Nanobody design against a Chloroflexota histidine kinase domain protein

The starting design is a nanobody (VHH) whose CDR loops lie against a largely helical surface of the target, a signal transduction histidine kinase dimerisation/phosphoacceptor domain-containing protein from Chloroflexota. All structures and binding effects here are model predictions, not experimental findings.

Target sequence: MTDKLMRCATHILDSASNLLHNADDAILTPPQLKSICALHDVAERLMQECEQLQADPLPDAILRVEHRLRNTLTSLRGYSKFLASERMGPLSREQHLDLLRIEDGITDFIIALDKEMVKAAPGATAVA

Starting design: EVQLLESGGGLVQPGGSLRLSCAASGRTFNIAVMAWFRQAPGKERELVSEIFSDGYTRYADSVKGRFTISRDNSKNTLYLQMNSLKPEDTAVYYCNAKRIGLSGDSDYWGQGTLVTVSS

Co-folded model of the target and the binder:
């Protein structure tokens, strides 16, 4: 399951990197570019958080980081939806598609995280 | 996987209107983009309009102001309202859907519905 979280985080970061590197496909305003850079920074943070989780040998590591992961995902979704709204200016077709890939990755991450939380919940440590 | 079924084509006079529908069935989750393409006799298939799951839309220049794309995500159905139809709009209209995911994108096509605009 940690591998699934890592795969989702990698997909999100790859999509955010494409969004940033394809900035020349559309004329971007400085606020748009700043927001895209911020989105990319948050995607890197998610990846770092997943790497720290993967390196933790304790079986309950996910319980200790859940809130941080969810806060990072909330930030990602916020930037993604704001950019997609085009309130800061238009984006290219490929940039819109990358934002949808990020949204899909966030959804998949949340599903995987919820499954890990069920496994790690106090009821999961109880005898059957 | 995904099956697309178009309907609503037919014969119409110039200046008339038609509404096309495309029902998606099967594994319809994560359909990020739905689109209408058309192919006139002897021509290559061309994009008419597309709509993203977040509401972003694009139109070919030749149909802007006359055609409206919409999508009902709860019914997995795509619509194209075509107003002020012209003879050059005569074509087979195809529904297209793009699924995204960790393993990459997949594209699905319907069999098409014929629109004939003739005086």
């Amino acid at each position: 399951m940690t591998d699934k979280l890592m795969r989702c985080a990698t997909h999100i970061l790859d999509s955010a990197s494409n969004l940033l590197h394809n900035a020349d496909d559309a004329i971007l305003t400085p606020p748009q570019l700043k927001s895209i850079c911020a989105l990319h920074d948050v995607a890197e943070r998610l990846m770092q958080e997943c790497e720290q989780l993967q390196a933790d040998p304790l079986p309950d590591a996910i319980l200790r980081v859940e809130h941080r992961l969810r806060n990072t995902l909330t930030s990602l979704r916020g930037y993604s939806k704001f950019l997609a709204s085009e309130r800061m200016g238009p984006l290219s077709r490929e940039q819109h598609l990358d934002l949808l890939r990020i949204e899909d990755g966030i959804t998949d991450f949340i599903i995987a995280l919820d499954k890990e939380m069920v496994k790690a919940a106090p009821g999961a440590t109880a005898v059957a | 996987e995904v099956q697309l079924l178009e309907s609503g084509g037919g014969l119409v006079q110039p200046g008339g209107s038609l509404r096309l529908s495309c029902a998606a069935s099967g594994r319809t989750f994560n359909i990020a983009v739905m689109a209408w393409f058309r192919q006139a006799p002897g021509k290559e298939r061309e994009l008419v309009s597309e709509i993203f799951s977040d509401g972003y839309t694009r139109y070919a220049d030749s149909v802007k102001g006359r055609f409206t794309i919409s999508r009902d995500n709860s019914k997995n159905t795509l619509y194209l309202q075509m107003n002020s139809l012209k003879p050059e709009d005569t074509a087979v209209y195809y529904c297209n859907a793009k699924r995204i995911g960790l393993s990459g994108d997949s594209d699905y096509w319907g069999q098409g519905t014929l629109v004939t605009v003739s005086s």

Numbering is sequential along each chain, and residues are the binder's unless marked as the target's. In CDR2, F52 rests on target R93, H96, L97 and L100. Around it, E50 forms a salt bridge with target R93, R58 lies against that same arginine, D54 meets target L100 and Y56 meets target H96. In CDR3, K98 and I100 cover target L97, L100, R101 and D104, L102 reaches target C8 and H11, and D105 pairs with target R101. From CDR1, N30 hydrogen-bonds to target D104.

The first design, D54N, is classed as affinity-reducing by prediction. Asparagine touches target L100 just as aspartate does. The lost charge may matter, but the contacts do not explain the result.

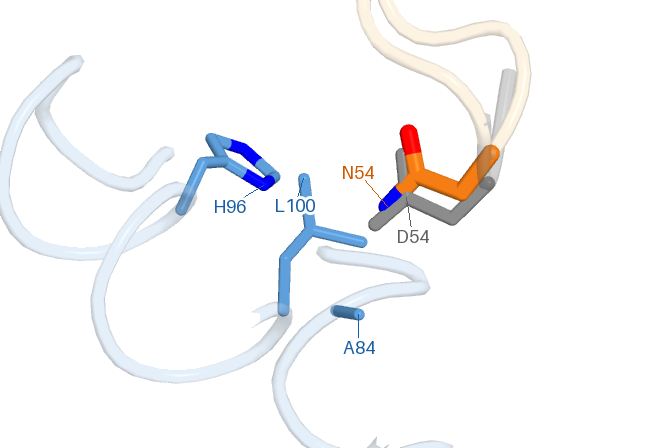
D54N near target A84, H96 and L100, with the old side chain gray, the new one orange and target residues blue. These views use one predicted model apiece and draw its polar contacts as dashes; only those that persist from model to model count as bonds in the text.

Together, G101M and L102Y are predicted to compromise affinity severely. In the incumbent, G101 only grazes target H11 and D104, while L102 sits on target C8 and H11. The edited binder has no reliable pose. Added bulk may crowd this loop, though neither edit can be singled out.

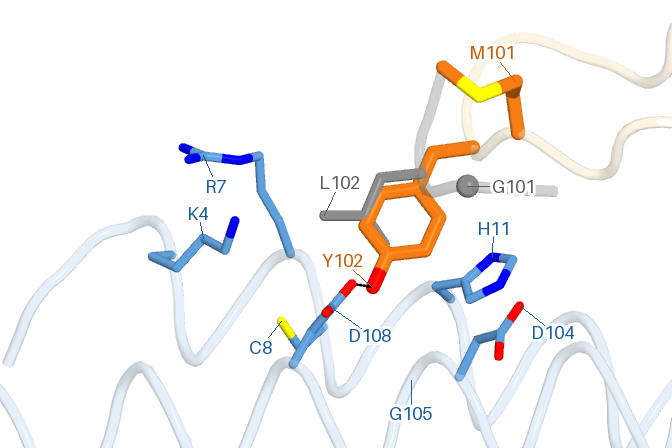
G101M and L102Y with target K4, R7, C8, H11, D104, G105 and D108.

The L102T edit reduces modelled affinity. Threonine keeps target H11 but loses target C8, which suggests that a short, polar side chain covers this helical patch less well than leucine.

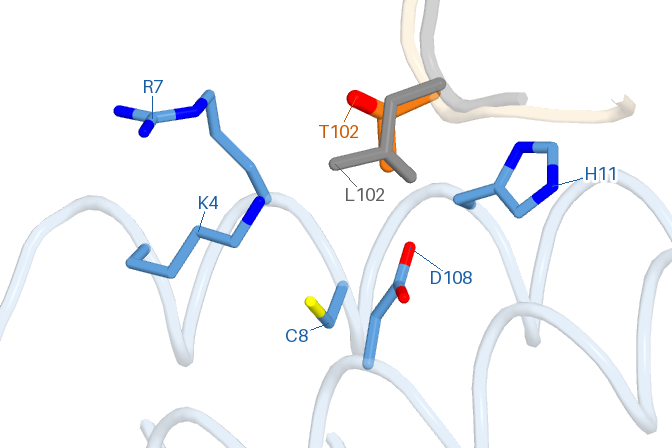
L102T with target K4, R7, C8, H11 and D108.

With D54I and L102K, the design is expected to bind far worse than the incumbent. It cannot be placed with confidence, so the fate of the contacts with target L100, C8 and H11 is unknown. Lysine could be unwelcome near target K4 and R7, but the loss of aspartate may also count.

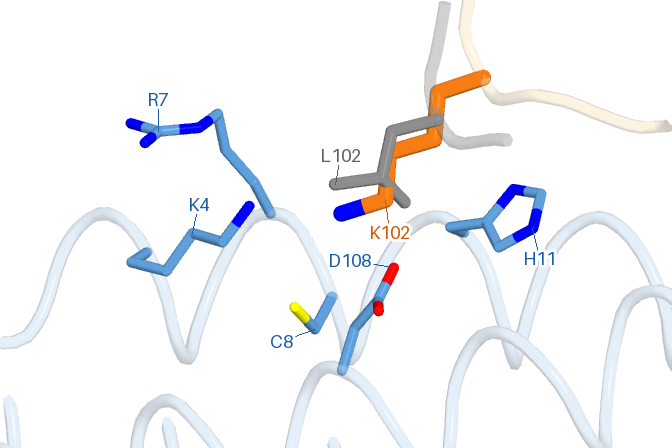
L102K with target K4, R7, C8, H11 and D108.

My read on the prediction for Y56N is a probable gain in affinity. Asparagine still touches target H96, and D54 now leans on that histidine and hydrogen-bonds to it. V33 reaches target L97, and R58 leaves the like-charged target R93. Removing the large ring seems to let CDR2 settle more comfortably. This design becomes the incumbent.

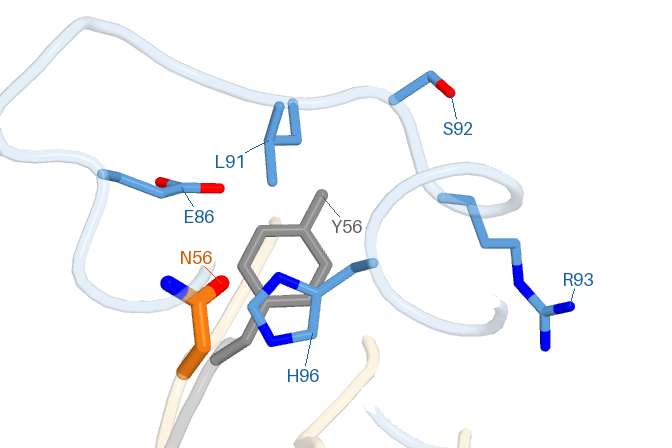
Y56N with target E86, L91, S92, R93 and H96.

In silico, N30R should lower affinity. Arginine replaces the hydrogen bond to target D104 with salt bridges to target D104 and D108, but V33 loses target L97 and F52 loses target R93. The new ion pairs apparently do not repay the disturbed packing.

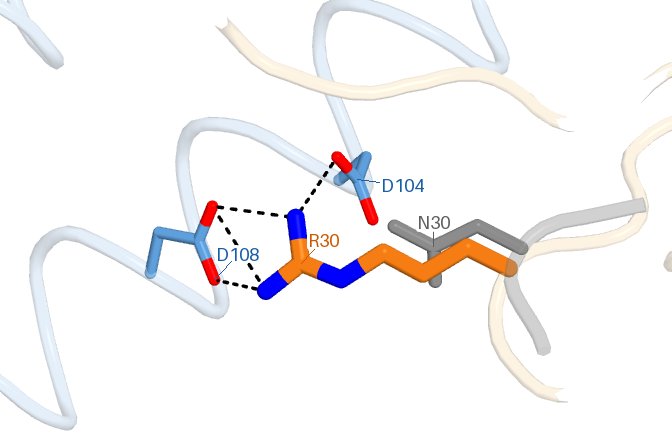
N30R with target D104 and D108.

S53L is computed to be affinity-reducing. Serine only brushes target L100, leucine finds no lasting contact, and V33 again loses target L97. The larger side chain may shift CDR2 without adding useful surface.

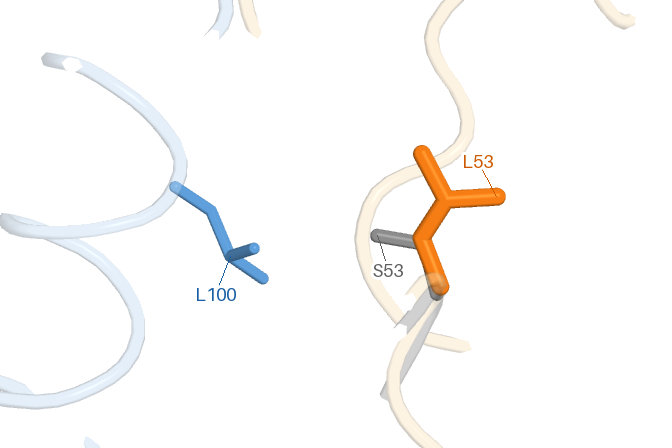
S53L beside target L100.

Combining F52L with L102V sharply compromises predicted affinity. L52 holds target H96 and L100 but gives up target R93 and L97, while V102 keeps target H11 and trades target C8 for target R7 and D108. V33, D54 and R58 also lose contacts. Shrinking the central aromatic is a plausible cause, though it is not isolated.

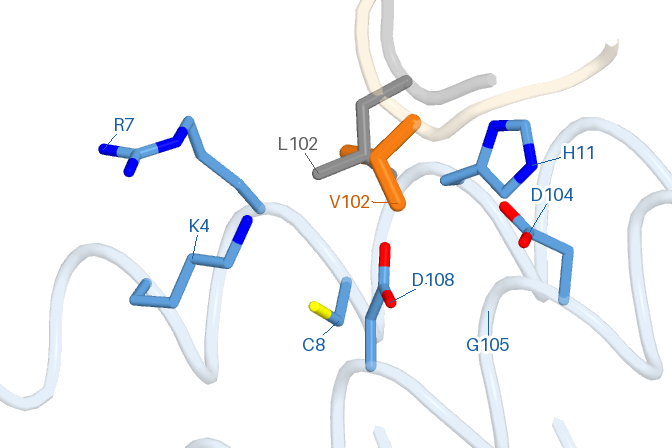
L102V with target K4, R7, C8, H11, D104, G105 and D108.

The D54E and R58L edits reduce modelled affinity. Glutamate keeps the hydrogen bond to target H96 but no longer nestles against target H96 and L100. The incumbent's R58 forms a salt bridge with target E86 and hydrogen-bonds to the backbone of target L91 and S92. Leucine can do neither and lies against target R93 instead. A new bond from N56 to the backbone of target A84 seems insufficient compensation.

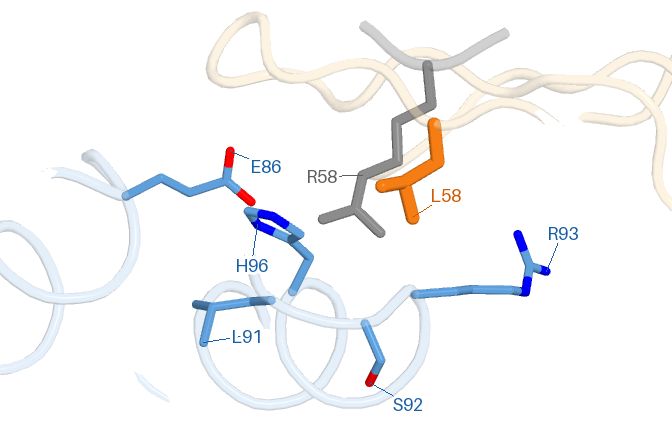
R58L with target E86, L91, S92, R93 and H96.

The design with N56Y and L102V is predicted to perform worse than the incumbent. Valine here retains target C8 and H11 and adds target R7 and D108. The restored tyrosine touches target R93 as well as target H96, R58 returns to target R93 and loses its salt bridge, and V33 and D54 lose packing. This largely reverses the changes seen with Y56N, which points to tyrosine without clearing valine.

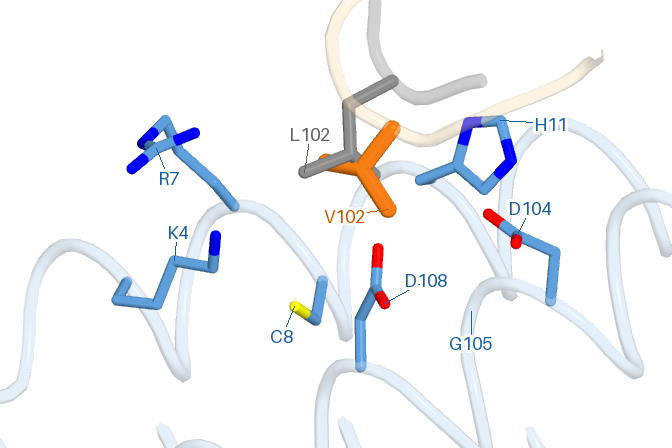
L102V among target K4, R7, C8, H11, D104, G105 and D108.

For F52Y with N56R, I read the prediction as a probable large loss in affinity. Arginine keeps target H96 and gains a salt bridge with target E86, but Y52 lets go of target R93. V33 also loses target L97, and R58 its bond to the backbone of target S92. Either larger side chain could be unsettling CDR2.

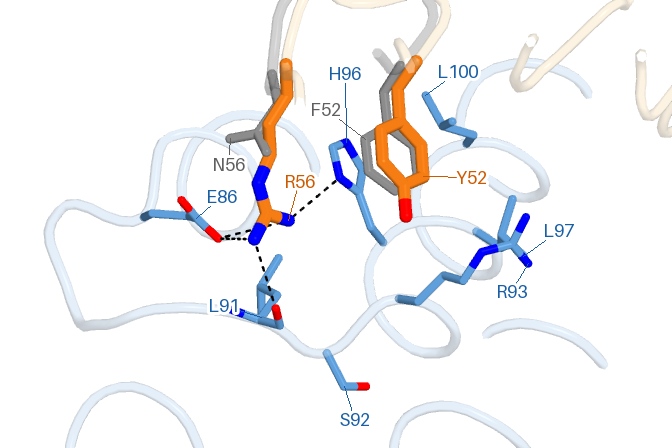
F52Y and N56R with target E86, L91, S92, R93, H96, L97 and L100.

In silico, N56V with R58H should raise affinity. Valine stays on target H96, while histidine replaces arginine's salt bridge and backbone bonds with a hydrogen bond to target E86. Compact residues may fit better beside this target loop, although the contacts alone do not explain the gain. Both edits pass into the incumbent.

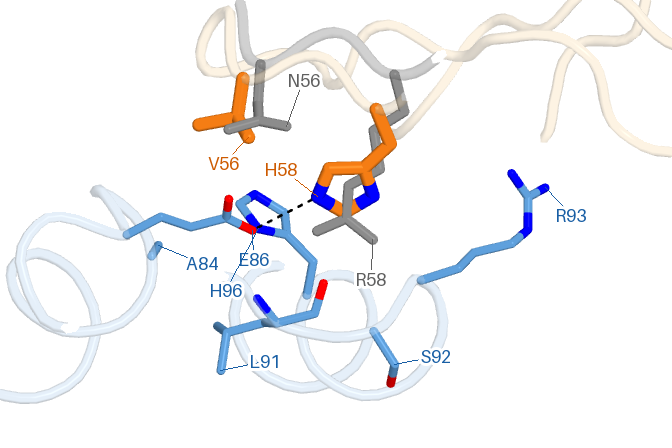
N56V and R58H with target A84, E86, L91, S92, R93 and H96.

The pair L102Y and D105N is predicted to be strongly affinity-reducing. Tyrosine keeps target H11 and hydrogen-bonds to target D108 but leaves target C8. Asparagine turns the salt bridge with target R101 into a hydrogen bond, and N30 loses its bond to target D104. New contacts elsewhere, including a salt bridge from K98 to target E94, apparently fall short, and either edit may be responsible.

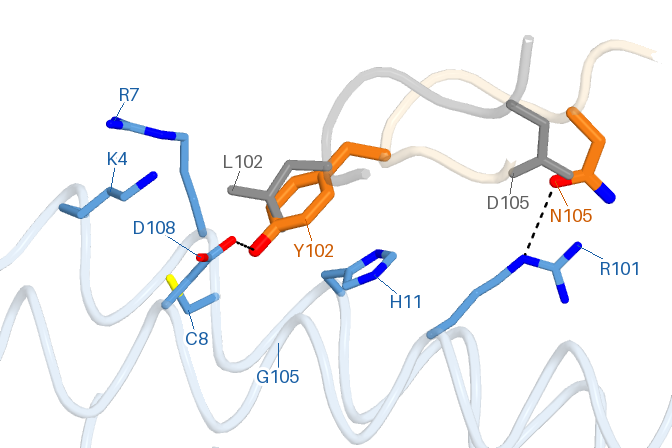
L102Y and D105N with target K4, R7, C8, H11, R101, G105 and D108.

T57I with D105E boosts modelled affinity, and both are carried forward. Neither threonine nor isoleucine at 57 touches the target consistently, and glutamate keeps the salt bridge with target R101. K98 merely swaps one like-charged neighbour, target R93, for another, target R101. A longer acid might pair more comfortably, but the contacts do not settle the cause.

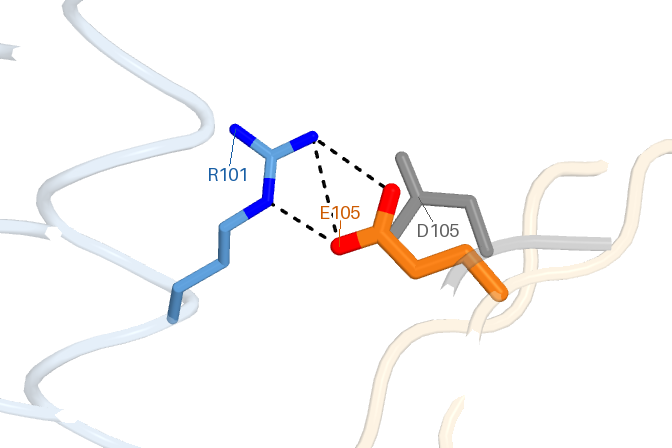
D105E beside target R101.

The F52Q and D54T edits greatly reduce predicted affinity, leaving no dependable binding arrangement. They remove both the ring spanning target R93, H96, L97 and L100 and the aspartate bonded to target H96, and either loss could undermine the centre of the interface.

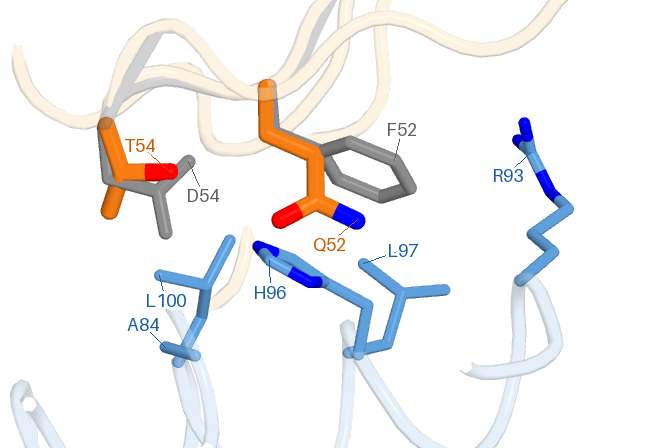
F52Q and D54T, laid onto the earlier design's pose, with target A84, R93, H96, L97 and L100.

The best design carries Y56V, T57I, R58H and D105E relative to the start. It is predicted to bind far better than the starting design, with a confidently modelled interface.

Final design: EVQLLESGGGLVQPGGSLRLSCAASGRTFNIAVMAWFRQAPGKERELVSEIFSDGVIHYADSVKGRFTISRDNSKNTLYLQMNSLKPEDTAVYYCNAKRIGLSGESDYWGQGTLVTVSS

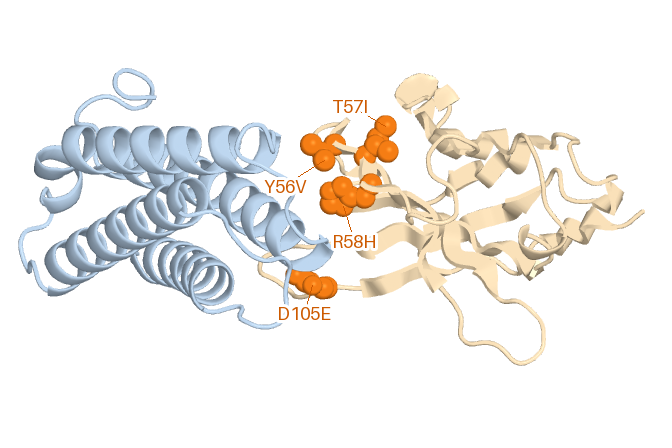
The final complex, with the target pale blue, the binder pale orange and the side chains that differ from the start as orange spheres.

The predictions favor a hydrophobic centre of F52 and I100 on the target helix that bears L97 and L100, with L102 reaching target C8 and H11. Around it they favor acids, with E50 facing target R93, D54 facing target H96 and E105 facing target R101, along with neutral N30 at target D104. A compact residue suits position 56, with valine doing best when paired with H58 at target E86. The gain with E105 is likewise inseparable from I57. They disfavor tyrosine at 56, and possibly arginine there, as well as leucine at 53 and salt bridges bought at the cost of central packing. Every design that replaces F52, D54 or L102 is predicted to bind worse, although F52 is never edited alone.